# Nanobody changes at a helix and strand surface of TusB

The nanobody covers a largely nonpolar patch of TusB, a subunit of a gammaproteobacterial sulfurtransferase complex. The patch takes in one face of a helix, the loop after it and neighbouring strands. All structures and binding effects described here are computed, and none has been measured.

Target sequence: MTTLYLLNRRHTAGQLTDLLAAGDTVVLCGDAVQCWQQHWPRQVSVHVLSEDALARNLTAPATQAGIDYPELVQLCGSHARVIAW

Starting nanobody: DVQLQESGGGSVQAGGSLTLSCTASGLYSNILAMGWYRQAPGKERELIATIILEDMIYYKDSVQGRFIITRDNTGDNTKSTVTLQMNRLKPEDTAVYYCNTLDSERGENTWGQGTRVTVSS

Co-folded model of the target and the binder:
């Protein structure tokens, strides 16, 4: 079972890291976009919502790992489950 | 299976307003996203507005500031309604508008049959 996690709180990112399995995805939203450079497991996909990163003047993650809302919707539809973290 | 009932639409002159409504029923899991796509003749279907969860709202740039999407979960847990208020309509907004829901626990998209909106100059 693959799970996509929508993470919008930066202080809970460490707790999520211990729960991730291969094939899982993390999408960083809101203030959690600031967590893009933390150590994420290599077997999971990590994305940043570009709109939220740009709103916080984080151009590098928006360019390097960013997705927009249409891409986020498609990505959610390709996972067996989506959890708001 | 999710069932969608769309309403609204029709013809209006430029500068007018219309409201589209879409009710999703038959739900036994959480709806992740509800929103509206549109397809103009000869064009691909495009996402114009969506609400993900309850507080992540997207508008395509061409409708930002003119369209307002809201989601209302009044009633029991088996129904959700999304409403698209379309203001200051332009001829370029002429299209068939499709309601779409995404079920987070089945990964399934459900599409409405489409509602025609015609904006005349």

Numbering runs sequentially along each chain, without an antibody scheme. The target helix presents Y69, P70, L72, V73, C76 and G77, the loop holds H79 and A80, and the strands supply L6, C29, R81, V82 and A84. Every change is in the nanobody. Each mutant is built on and compared with the incumbent, the best design so far.

Mutant 1. L32H changes a CDR1 leucine that rests against target C76 and V82. The mutant is a poorer predicted binder. Histidine keeps those contacts, reaches target R81 and hydrogen-bonds to the C76 backbone, but this may not repay the cost of putting a polar ring against nonpolar side chains.

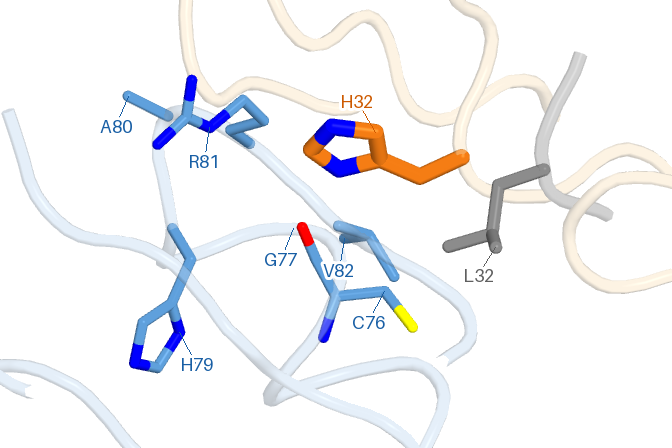
L32H near target C76, R81 and V82, with the old side chain gray, the new one orange and target residues blue. Here and below, any dashes link polar atoms that lie close in one sampled model; the text goes by what most predictions agree on, which may be fewer bonds.

Mutant 2. L32A+Y58I shortens the same leucine and replaces a CDR2 tyrosine lying against target Y69 and P70. The pair underperforms badly in silico, with no reliable binding pose. Lost nonpolar surface at either site could be responsible.

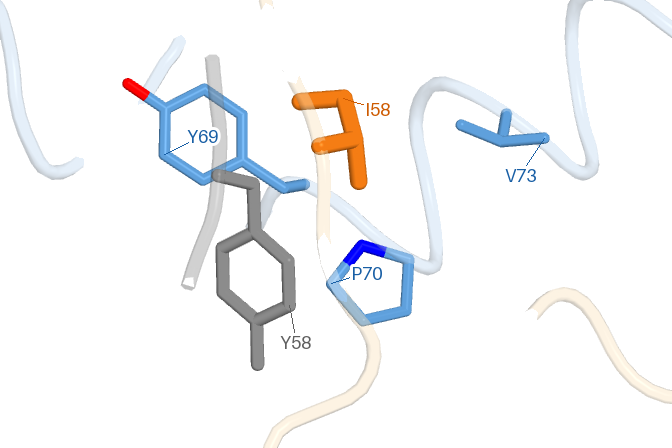
Y58I with target Y69, P70 and V73.

Mutant 3. I52M alters a CDR2 isoleucine that meets target Y69 and L72. It is predicted to be strongly deleterious, and the nanobody can no longer be placed with confidence. Methionine is also hydrophobic, so the site may depend on isoleucine's compact, branched shape.

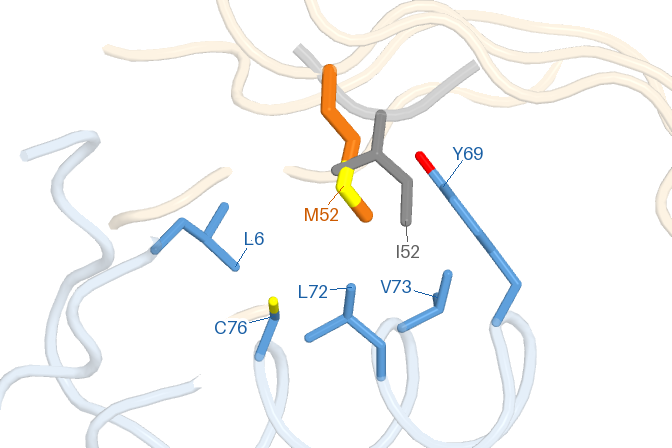
I52M with target Y69, L72, V73 and C76.

Mutant 4. I57W+L102F enlarges a CDR2 residue that only grazes target Y69 and a CDR3 residue that contacts target C76 and G77. This is a far poorer predicted binder. The complex is too uncertain to show whether either ring fits.

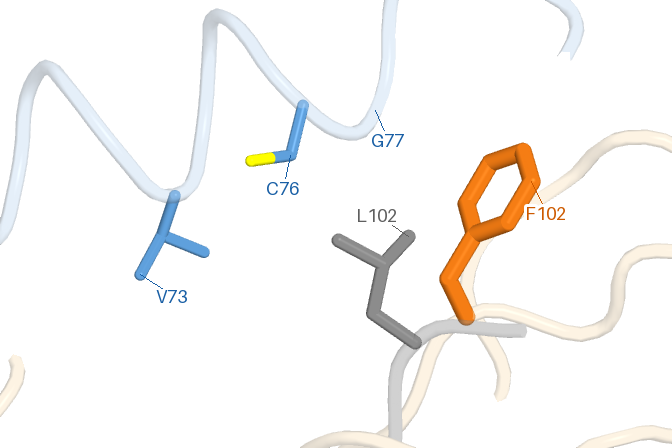
L102F laid onto the earlier design's pose, with target V73, C76 and G77.

Mutant 5. I57W is now made alone, at the fringe of target Y69. It too underperforms severely in silico and gives no trustworthy pose. The tryptophan is enough to account for mutant 4, leaving the effect of L102F unknown. The faint original contact does not explain so large a loss.

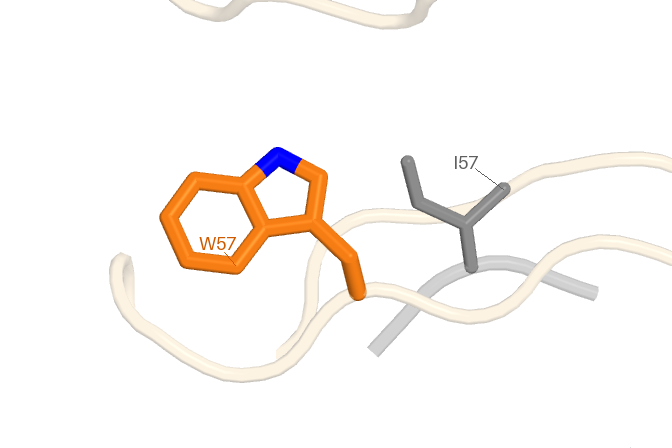
I57W, with no target residue close enough to draw.

Mutant 6. Y58W swaps the aromatic ring that covers target Y69 and P70. It is predicted to be beneficial and becomes the incumbent. Tryptophan keeps the same partners, while nanobody L53 loses touch with target L6. The broader indole probably covers the tyrosine and proline rings more fully.

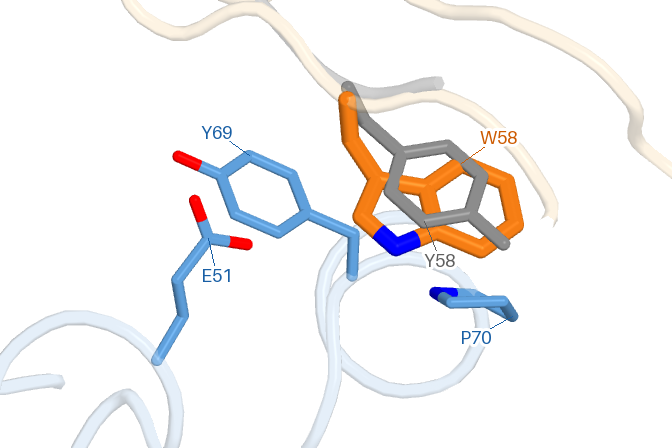
Y58W with target E51, Y69 and P70.

Mutant 7. L32D+R106Y replaces the leucine against target C76 and V82, and a CDR3 arginine that brushes target A80. The result is a poorer predicted binder. Aspartate retains only V82, tyrosine finds no stable partner, and the backbone hydrogen bond from nanobody S104 to target V82 disappears. A charge on this nonpolar patch is a plausible cause, though the changes are not separated.

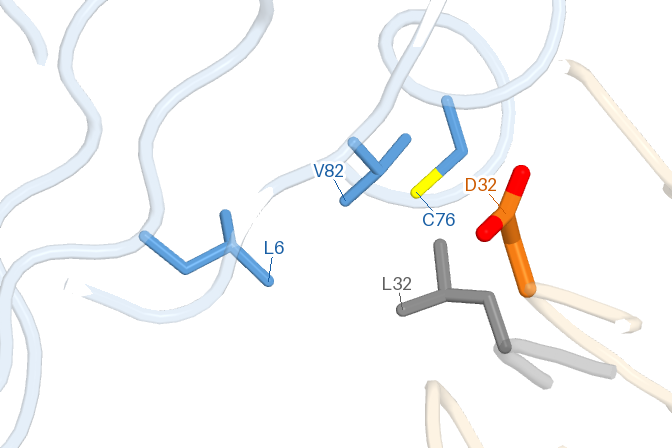
L32D with target L6, C76 and V82.

Mutant 8. I57W returns, this time beside W58, again replacing an isoleucine that scarcely reaches target Y69. It underperforms in silico, less severely than before. The new ring also just skims Y69, apparently adding bulk without useful packing.

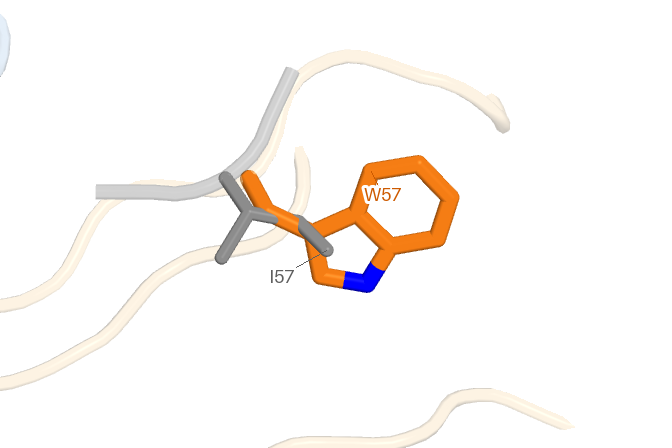
I57W in the W58 background, with no target residue near enough to draw.

Mutant 9. A33I+S104G changes a CDR1 alanine with no steady target contact and the CDR3 serine whose backbone bonds to target V82. The pair outperforms the incumbent in silico and takes its place, with W58 retained. I33 packs against target V73 and C76, while nanobody L32 lets go of C76 and I52 of V73. G104 keeps the V82 bond, and nanobody G107 gains a backbone hydrogen bond to target A80. Isoleucine may fill a gap over the helix and glycine may let CDR3 settle, but neither can be credited alone.

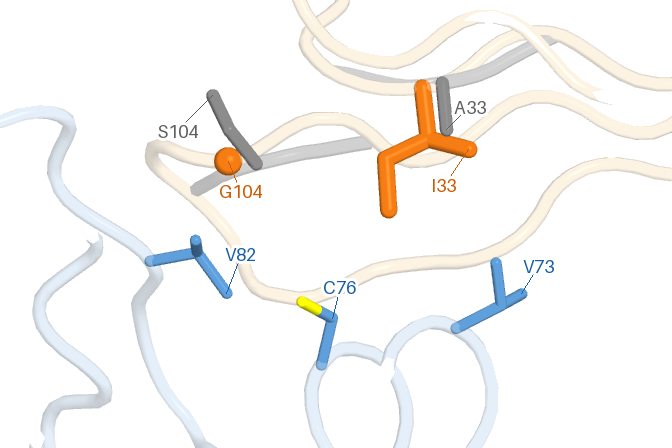
A33I+S104G with target V73, C76 and V82.

Mutant 10. W58Y+G104L restores tyrosine over target Y69 and P70 and adds a side chain to the glycine bonded to target V82. Together they are predicted to be deleterious. Y58 keeps its partners, and L104 both bonds to and packs against V82. However, nanobody L32 loses target V82, L53 loses target A84, and G107 loses its bond to target A80. The reversion probably costs something, given mutant 6, and leucine may also displace its neighbours.

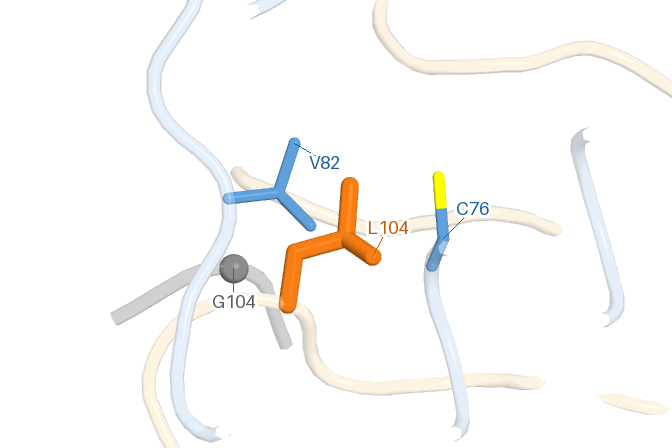
G104L with target C76 and V82.

Mutant 11. L32G+L53N removes the leucines that contact target V82 and A84, respectively, the second from CDR2. The mutant is a poorer predicted binder. Glycine makes no lasting contact and asparagine hardly reaches A84, suggesting that this strand benefits from nonpolar cover at one or both sites.

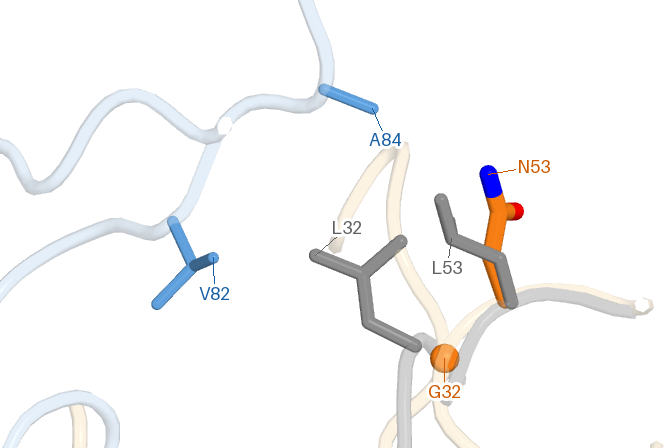
L32G+L53N with target V82 and A84.

Mutant 12. I33F puts a ring in place of the isoleucine on target V73 and C76. It underperforms in silico. Phenylalanine contacts only V73 and may be too large or rigid to sit well against the helix.

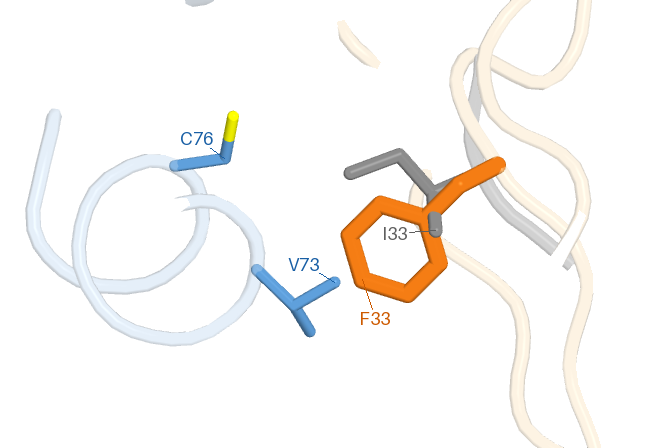
I33F with target V73 and C76.

Mutant 13. G104R+G107K gives long, positive side chains to the glycines whose backbones bond to target V82 and A80. The prediction is strongly deleterious. Both hydrogen bonds vanish, leaving R104 grazing target R81 and V82, and K107 resting on A80. Crowding may prevent the backbones from pairing, and repulsion from R81 could contribute.

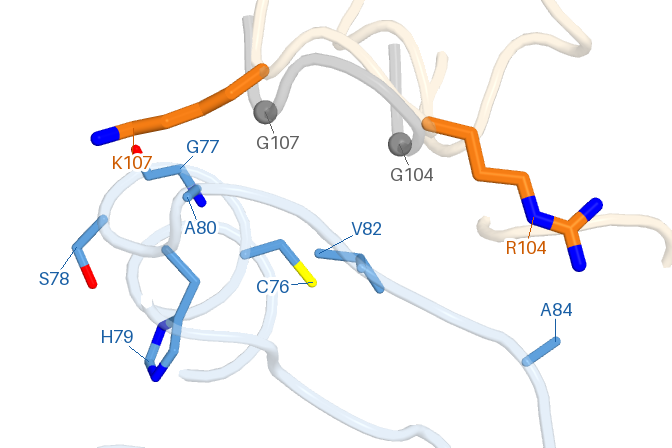
G104R+G107K with target H79, A80 and V82.

Mutant 14. I33L exchanges the isoleucine on target V73 and C76 for its isomer. It is predicted to be neutral, so I33 stays. Leucine contacts only V73, and nanobody L32 picks up target L6. Because leucine and phenylalanine both give up C76, size or shape is the likelier explanation for mutant 12.

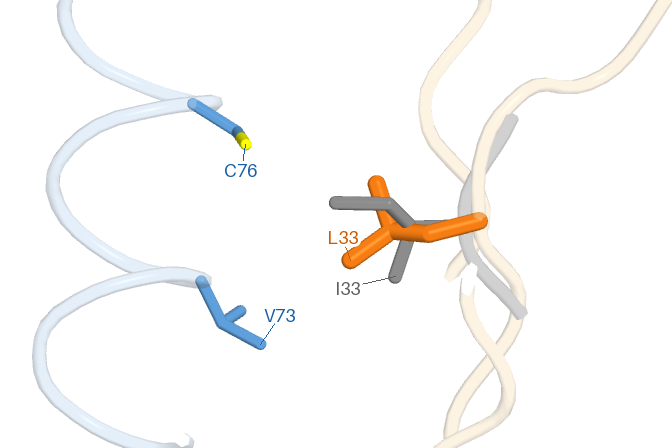
I33L with target V73 and C76.

Mutant 15. W58A strips away the ring covering target Y69 and P70. A much poorer predicted binder results, without a dependable pose. This single change supports the idea that aromatic packing here anchors the complex.

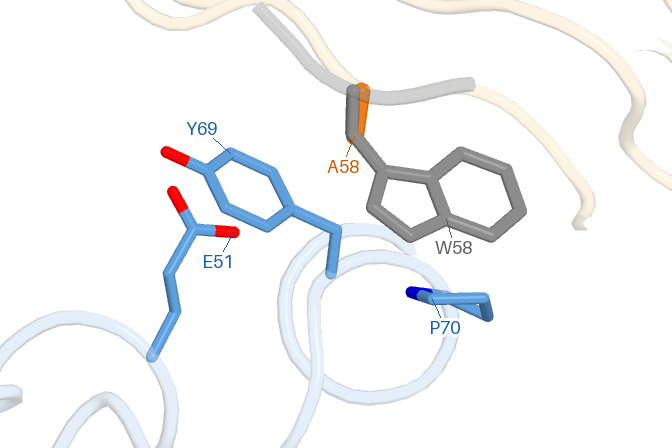
W58A with target E51, Y69 and P70.

Mutant 16. I57F tries a smaller ring than tryptophan at the position bordering target Y69. It performs about the same in silico and is not kept. Contact with Y69 remains marginal. The position evidently tolerates an aromatic residue, and the contacts do not reveal why tryptophan fares worse.

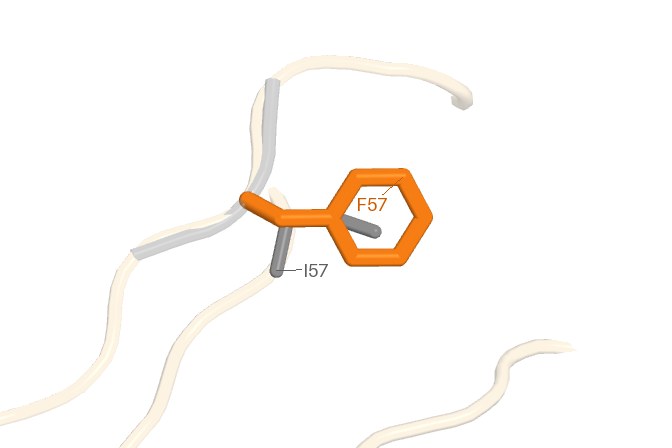
I57F, with no target residue within drawing range.

Mutant 17. R106K preserves the charge of the CDR3 residue that lightly touches target A80. The change is predicted to be neutral, and R106 remains. Lysine touches A80 just as lightly, so arginine's guanidinium group seems to have no special role.

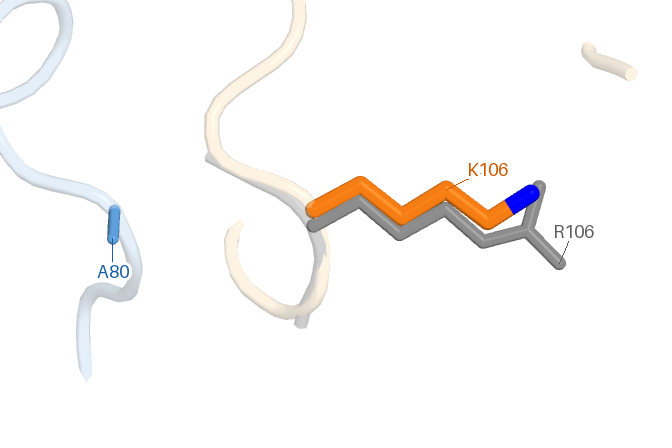
R106K with target A80.

Mutant 18. T50F enlarges a CDR2 threonine that only just meets target Y69 and V73. It is a far poorer predicted binder. Phenylalanine does pack against both residues, but it may wedge into too little space and strain the surrounding fit.

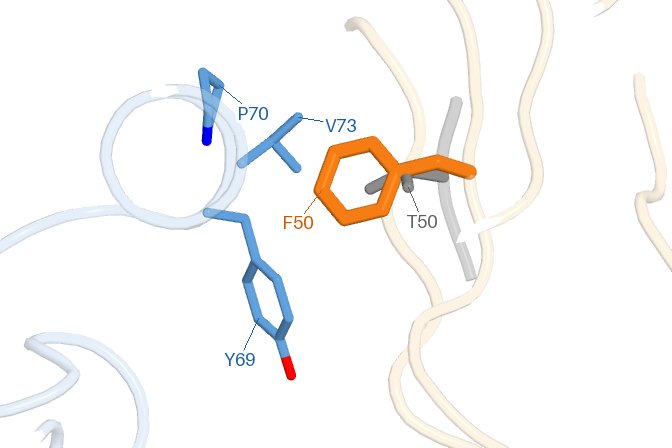
T50F with target Y69, P70 and V73.

Mutant 19. G107F adds a ring to the glycine whose backbone bonds to target A80. It is predicted to be deleterious. Phenylalanine spreads over target G77, S78, H79 and A80, but the hydrogen bond is lost. The added packing apparently does not make up for the close backbone approach that glycine allows.

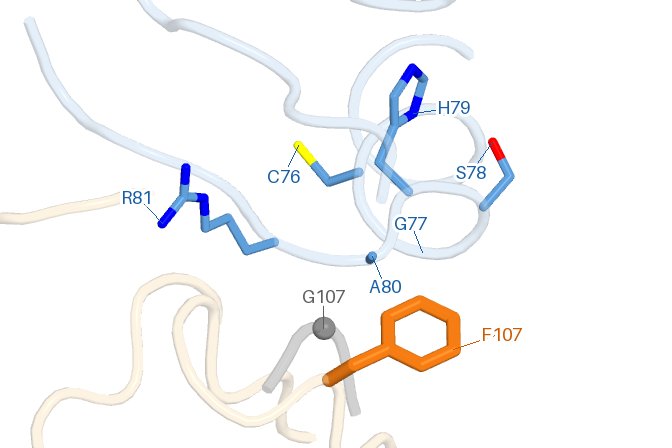
G107F with target G77, S78, H79 and A80.

The best design overall is mutant 9, which carries A33I+Y58W+S104G relative to the start. It is a far better predicted binder than the starting nanobody, and its interface is modelled with confidence.

Final nanobody: DVQLQESGGGSVQAGGSLTLSCTASGLYSNILIMGWYRQAPGKERELIATIILEDMIWYKDSVQGRFIITRDNTGDNTKSTVTLQMNRLKPEDTAVYYCNTLDGERGENTWGQGTRVTVSS

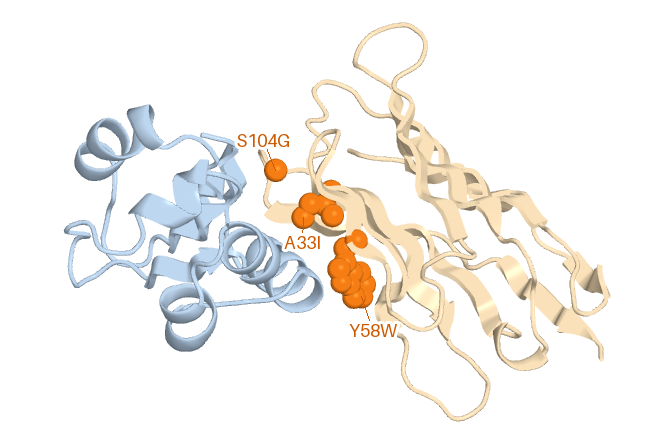
The whole final complex, with the target pale blue, the nanobody pale orange and side chains that differ from the start as orange spheres.

The predictions favor closely fitted nonpolar side chains over the target helix. Target Y69 and P70 call for a large aromatic at nanobody position 58, with tryptophan ahead of tyrosine. Nanobody I52 suits target Y69 and L72, and isoleucine or leucine at 33 suits target V73. Nanobody L47, M56 and L102 complete the helix cover, though none is tested alone. On the strand, the predictions favor keeping nanobody L32 and L53 over target V82 and A84.

Along target A80 to V82, they favor backbone hydrogen bonds from CDR3, made in the final design by glycines at 104 and 107. They disfavor bulky replacements for those glycines, polar or tiny residues at 32, methionine at 52, alanine at 58, tryptophan at 57, and phenylalanine at 33 or 50. The losses at 33, 104 and 107 suggest caution with added bulk, and where several changes come together their individual effects remain uncertain. Extra contacts alone do not make a better predicted binder: the side chain also has to fit the space and preserve the backbone pairing.